# Side-chain substitutions in a minibinder against a primase C-terminal domain protein

The target is a DNA primase/nucleoside triphosphatase C-terminal domain-containing protein from Eubacteriales, or possibly one domain of it. The site spans several strands, neighboring loops and the C-terminal tail.

Target sequence: METVKRSSNNVIEFLQSEGYIRFKADSEASSKALYEAYQRWCEDNAQKPMSANRLSSELAQNESLYNVEATNNVYAAGKWVRGFIGVEVLSLLPY

Starting binder, 91 residues: SPEARRLRAENADLEAQEDAVMDKQSALHREMRGVPFKIEDLEASGEGDSPEARRLKALRKEMEAKDKEYVAQLEGLERADAEVKAQLRAL

Predicted structure:
Amino acid sequence: METVKRSSNNVIEFLQSEGYIRFKADSEASSKALYEAYQRWCEDNAQKPMSANRLSSELAQNESLYNVEATNNVYAAGKWVRGFIGVEVLSLLPY
Amino acid sequence: SPEARRLRAENADLEAQEDAVMDKQSALHREMRGVPFKIEDLEASGEGDSPEARRLKALRKEMEAKDKEYVAQLEGLERADAEVKAQLRAL
């Protein structure tokens, strides 16, 4: 059931998509990497990206729905950063 | 076609290799995650220059270097997979 409105809640659509992220126990992804994956999905699907805060909030407010855990301890780019346990970004290129 | 089947098999193999490296990277990150807390505890107790704190800081550097190796492996696999996908599109 999907009602398409101009830029309404395409974050949920992204989180349900395939090929950009994968929900998997003990995997992790930084909030930055997740937002970059979301931006790629937006480009590929002619969508206008919403803010990084909207993406992070959807996951953080719905941890049991997505089986994720918000944390400040994801290792990325030489630093420990904000992100989530239970999800990973896939390095997939267009077919 | 036989060529398309071969390329699809190669694509699947490359993605399996990426998954394996990502699993190792996740396990490494899980081990690394405990180290900053141990260093913080030692620093808070005035032991930030102790032999244990120095050992943990060195271990952290080794694990960070290992992560860079995994990142490089993933970048290489992604490039190889992109080439296979391009060949599939050309069929």

All structures and binding outcomes described here are computational predictions, not measurements. Helix 1 of the starting binder meets the target's charged R22, K24 and E28 and aromatic Y75 and W80, while helix 2 touches Y75 and the tail. Each variant is compared with its parent, the best design up to that point.

## E78Y

E78, in binder helix 2, lies against S91 and L93 of the target's tail. Tyrosine is predicted to be tolerated, and the parent is kept. The ring touches only S91, suggesting that the contact with L93 is dispensable here.

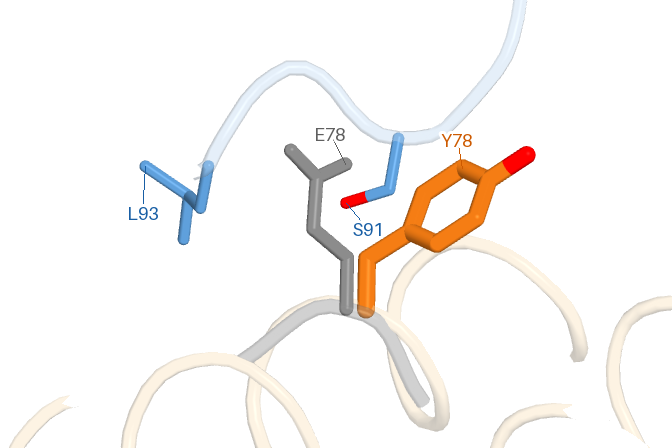
E78Y with target S91 and L93, showing the old side chain in gray, the new one in orange and target residues in blue. The close-ups each come from a single predicted structure, whose polar contacts are dashed; some don't hold up in repeat predictions, and the text doesn't count them.

## R33M

In helix 1, R33 forms a salt bridge with target E28, hydrogen-bonds to the N73 backbone and packs against N73 and W80. With methionine, predicted binding is far weaker, and the substitution is dropped. No reliable pose emerges. Methionine is long but lacks the guanidinium group, so the loss of both polar interactions is the likely cause.

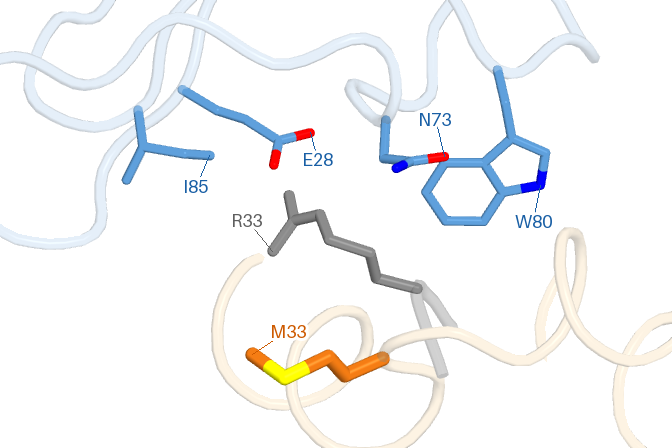
R33M laid onto the parent's pose, with target E28, N73, W80 and I85.

## R33N

A short amide replaces the same arginine, which spans target E28, N73 and W80. The variant is predicted to bind far worse, so R33 stays. The binder again cannot be placed with confidence. Polarity alone apparently does no more than length alone, and the position seems to need reach and positive charge together.

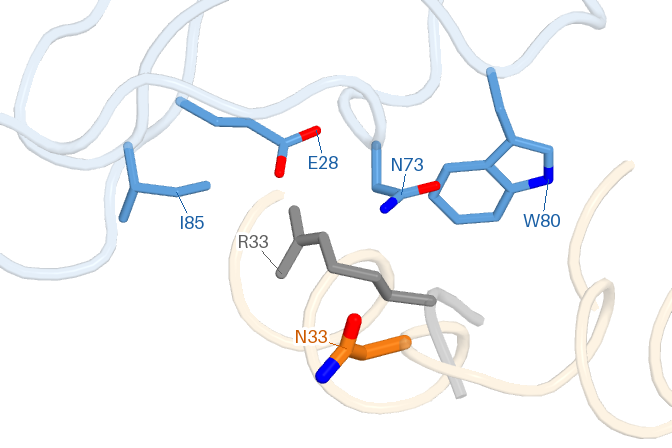
R33N laid onto the parent's pose, with target E28, N73, W80 and I85.

## L88I

Near the end of helix 2, L88 rests on the target's terminal Y95. Isoleucine leaves predicted binding about the same and is not adopted. It makes no consistent target contact, which implies that the leucine's packing contributes little.

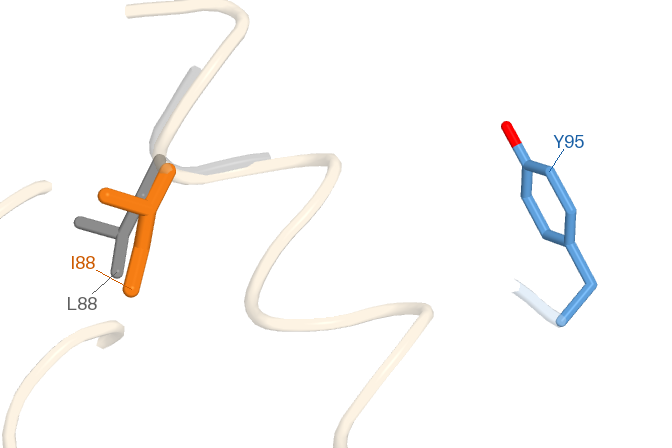
L88I beside target Y95.

## H29V

H29 of helix 1 hydrogen-bonds to target E28 and packs against E28 and Y75. Valine is computed to be highly unfavorable and is discarded. The bound arrangement becomes uncertain. Valine offers the carboxylate no polar partner, and its β-branched shape suits helices poorly; either could contribute.

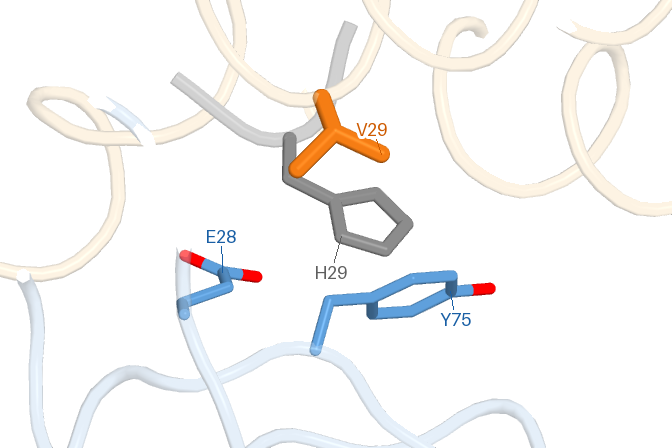
H29V with target E28 and Y75.

## M22A

The helix 1 residue M22 leans on E88 in a target strand. Shortening it to alanine is predicted to be severely damaging, so methionine remains. No dependable complex results. A methyl group probably cannot supply packing that this parent relies on.

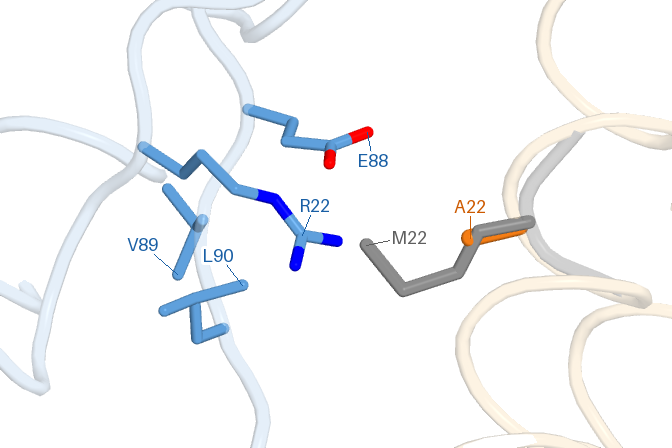
M22A laid onto the parent's pose, with target R22, E88, V89 and L90.

## D67N

D67 in helix 2 sits against target Y75. Predicted binding is much weaker with asparagine, and the parent stands. The variant has no well-defined pose. Since the two side chains are nearly the same size, the negative charge may matter, although the Y75 contact does not explain why.

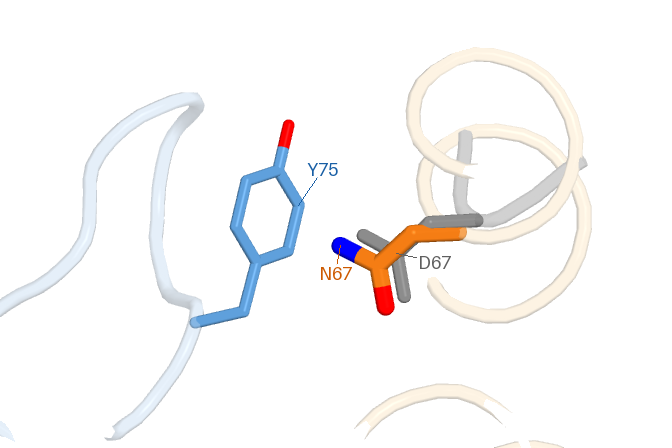
D67N laid onto the parent's pose, with target Y75.

## E64N

One helical turn earlier, binder E64 only grazes target Y75. Asparagine is computed to be strongly unfavorable and is not kept. The binder's placement is unresolved, and so slight an original contact cannot account for the loss.

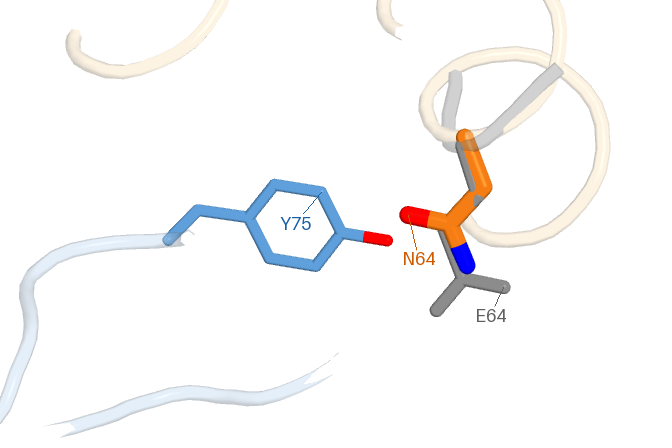
E64N laid onto the parent's pose, with target Y75.

## D67Y

This substitution puts an aromatic ring where binder D67 meets target Y75. The variant is predicted to bind far worse, leaving aspartate in place. There is no trustworthy pose to inspect. Crowding is possible, but loss of the carboxylate is the feature shared with D67N.

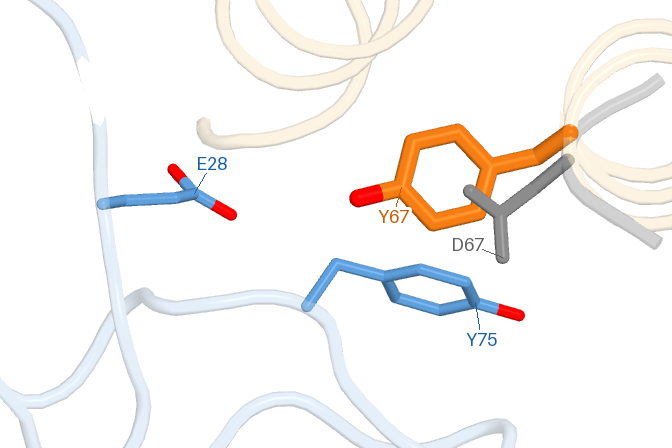
D67Y laid onto the parent's pose, with target E28 and Y75.

## R89F

R89, at the end of helix 2, packs against target Y95. Phenylalanine is computed to be neutral, and the parent is unchanged. The new ring finds no lasting contact with the target. As with L88I, packing on Y95 from this end of the helix appears expendable.

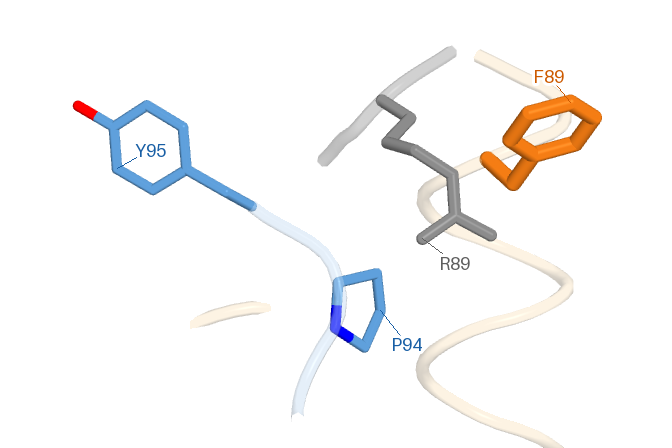
R89F with target P94 and Y95.

## P36I

P36 in helix 1 touches the indole of target W80. Isoleucine is predicted to be tolerated but is not carried forward. It also rests on W80, so one nonpolar contact seems simply to replace another.

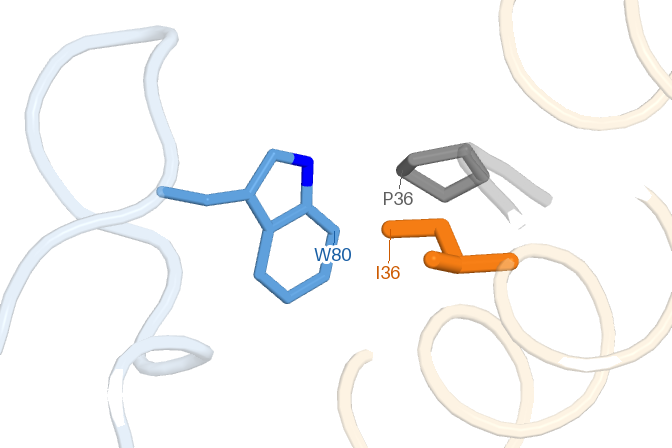
P36I beside target W80.

## E64F

Phenylalanine replaces binder E64, which sits at the edge of contact with target Y75. The change is predicted to be very damaging and is set aside. The complex is poorly defined. Both an amide and an aromatic ring fare badly here, hinting at a role for the charge, perhaps within the binder itself.

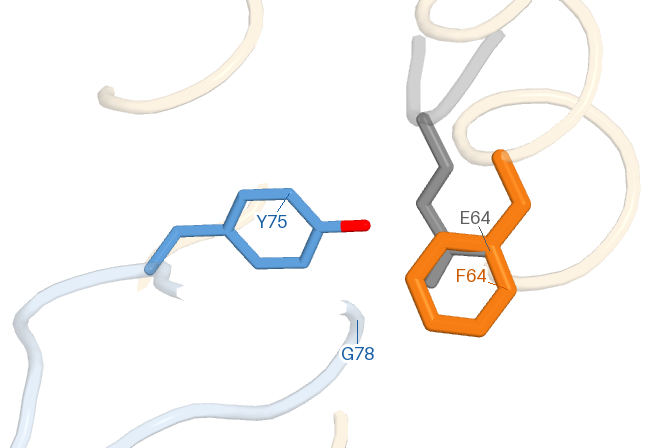
E64F with target Y75 and G78.

## E18H

E18 of helix 1 makes only glancing contact with target S91. With histidine, predicted binding is far stronger, and this variant becomes the parent. H18 hydrogen-bonds to S91 and packs against target L92, which binder E78 now touches too. The imidazole plausibly suits this stretch of tail because it offers a polar nitrogen to the serine and a flat, largely uncharged face to the leucine.

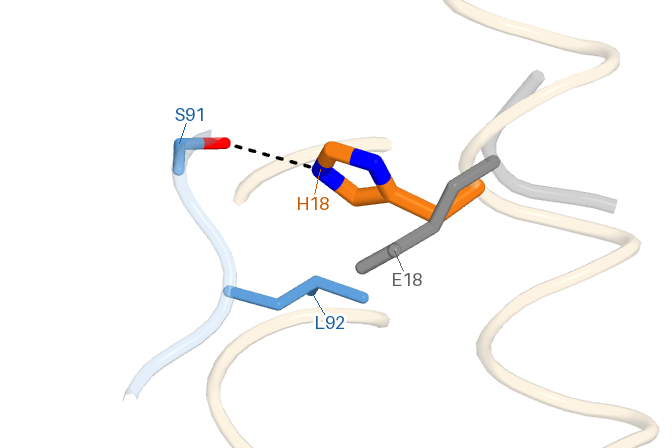
E18H with target S91 and L92.

## M22S

In the parent carrying H18, binder M22 still lies against target E88. Serine leaves predicted binding essentially unchanged, and methionine is retained. S22 scarcely reaches E88, so a long side chain is not always required. The contrast with M22A may reflect extra support from H18 or serine's polarity; parent and side chain both differ, so the two cannot be separated.

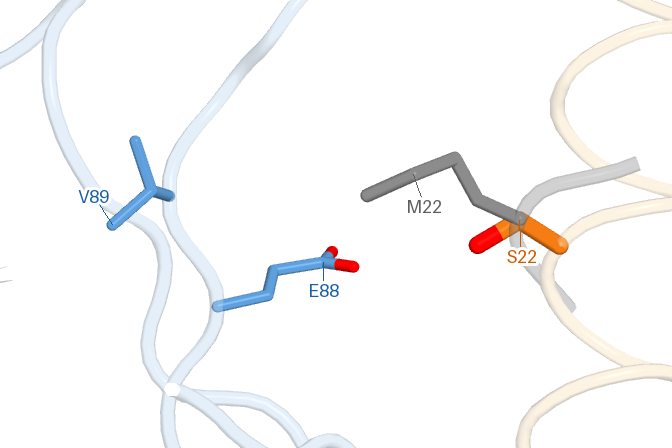
M22S with target E88 and V89.

## E15I

Binder E15, one turn from H18, packs against target L92. Isoleucine is predicted to be advantageous and joins H18 in the parent. I15 contacts target L92, L93 and P94, and binder N11 gains a hydrogen bond to the backbone of target Y95. A branched hydrocarbon probably matches this nonpolar run better than a carboxylate, which is costly to shield from water.

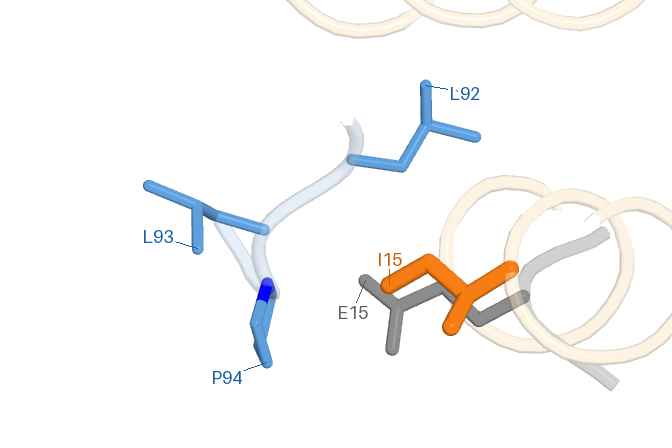
E15I with target L92, L93 and P94.

## P36K

In the current parent, P36 has no persistent contact with the target. The lysine variant is predicted to bind better and is carried forward. K36 hydrogen-bonds to target N73 and lies against W80, while binder R30 loses its packing on target D26. Isoleucine also reaches W80 without benefit, albeit in an earlier parent, so the gain probably owes more to lysine's amino group than to packing or the removal of proline.

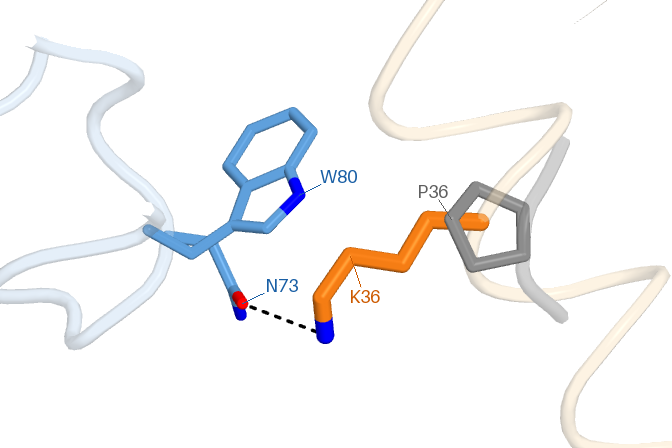
P36K with target N73 and W80.

## H29N

Binder H29 still hydrogen-bonds to target E28 and packs against E28 and Y75. Asparagine is computed to be about neutral, so histidine stays. N29 only brushes target E28, Y75 and W80. Binder R33 gains contact with target I85, and binder R30 loses its salt bridge to target D26. The histidine's hydrogen bond thus seems unnecessary in this parent. The difference from H29V could arise from asparagine's polarity and shape, or from the substitutions adopted since.

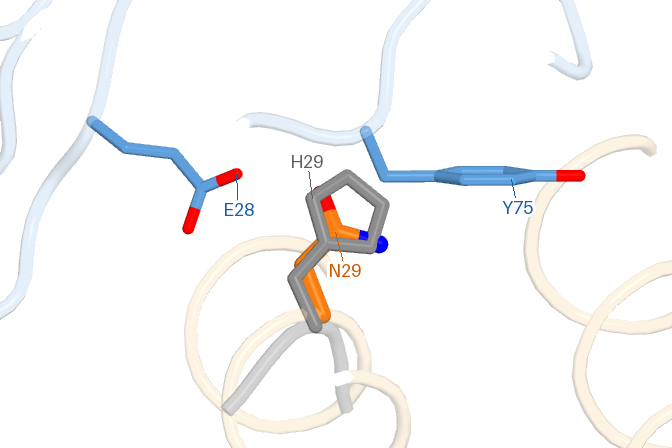
H29N with target E28 and Y75.

## E15I, E18H and P36K combined

The best design in the series carries E15I, E18H and P36K. It is predicted to bind far better than the start, and its interface is modelled with confidence.

Final sequence: SPEARRLRAENADLIAQHDAVMDKQSALHREMRGVKFKIEDLEASGEGDSPEARRLKALRKEMEAKDKEYVAQLEGLERADAEVKAQLRAL

In this complex, binder I15, H18, E78 and D81 gather around target L92, and I15 also touches P94. The hydrogen bond from H18 to target S91 and the contact from I15 to target L93 are no longer evident. Binder R8, N11 and K85 hydrogen-bond to the backbone of the tail.

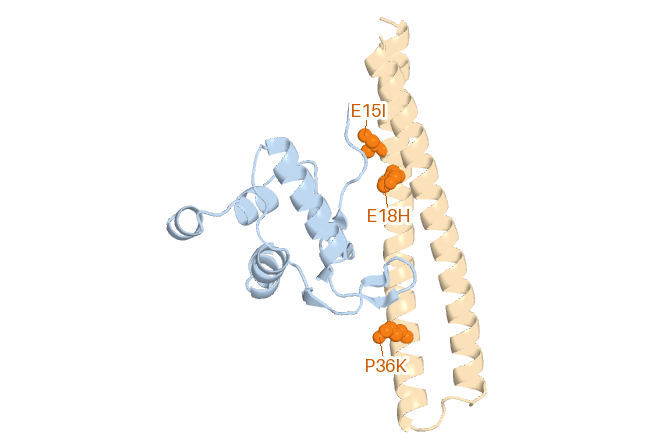
The whole final complex, with the target in pale blue, the binder in pale orange and side chains that differ from the start as orange spheres.

## What this target wants from a binder

At the target's tail, the predictions favor replacing helix 1 glutamates with side chains that can cover L92: a branched hydrophobic residue at binder position 15 and histidine at 18. Around target E28, N73 and W80, they favor long, positively charged residues that both pack and hydrogen-bond, namely arginine at 33 and lysine at 36. Between these regions, binder D19, D23 and R30 pair with target R22, K24 and D26, although no variant substitutes them.

The predictions argue against replacing binder R33 or removing the acids at 64 and 67, whose role remains unexplained. They also disfavor alanine at 22 and valine at 29 in the starting design, whereas serine and asparagine, respectively, are tolerated there in later parents. The aromatic or branched replacements tried at 78, 88 and 89 bring no predicted gain.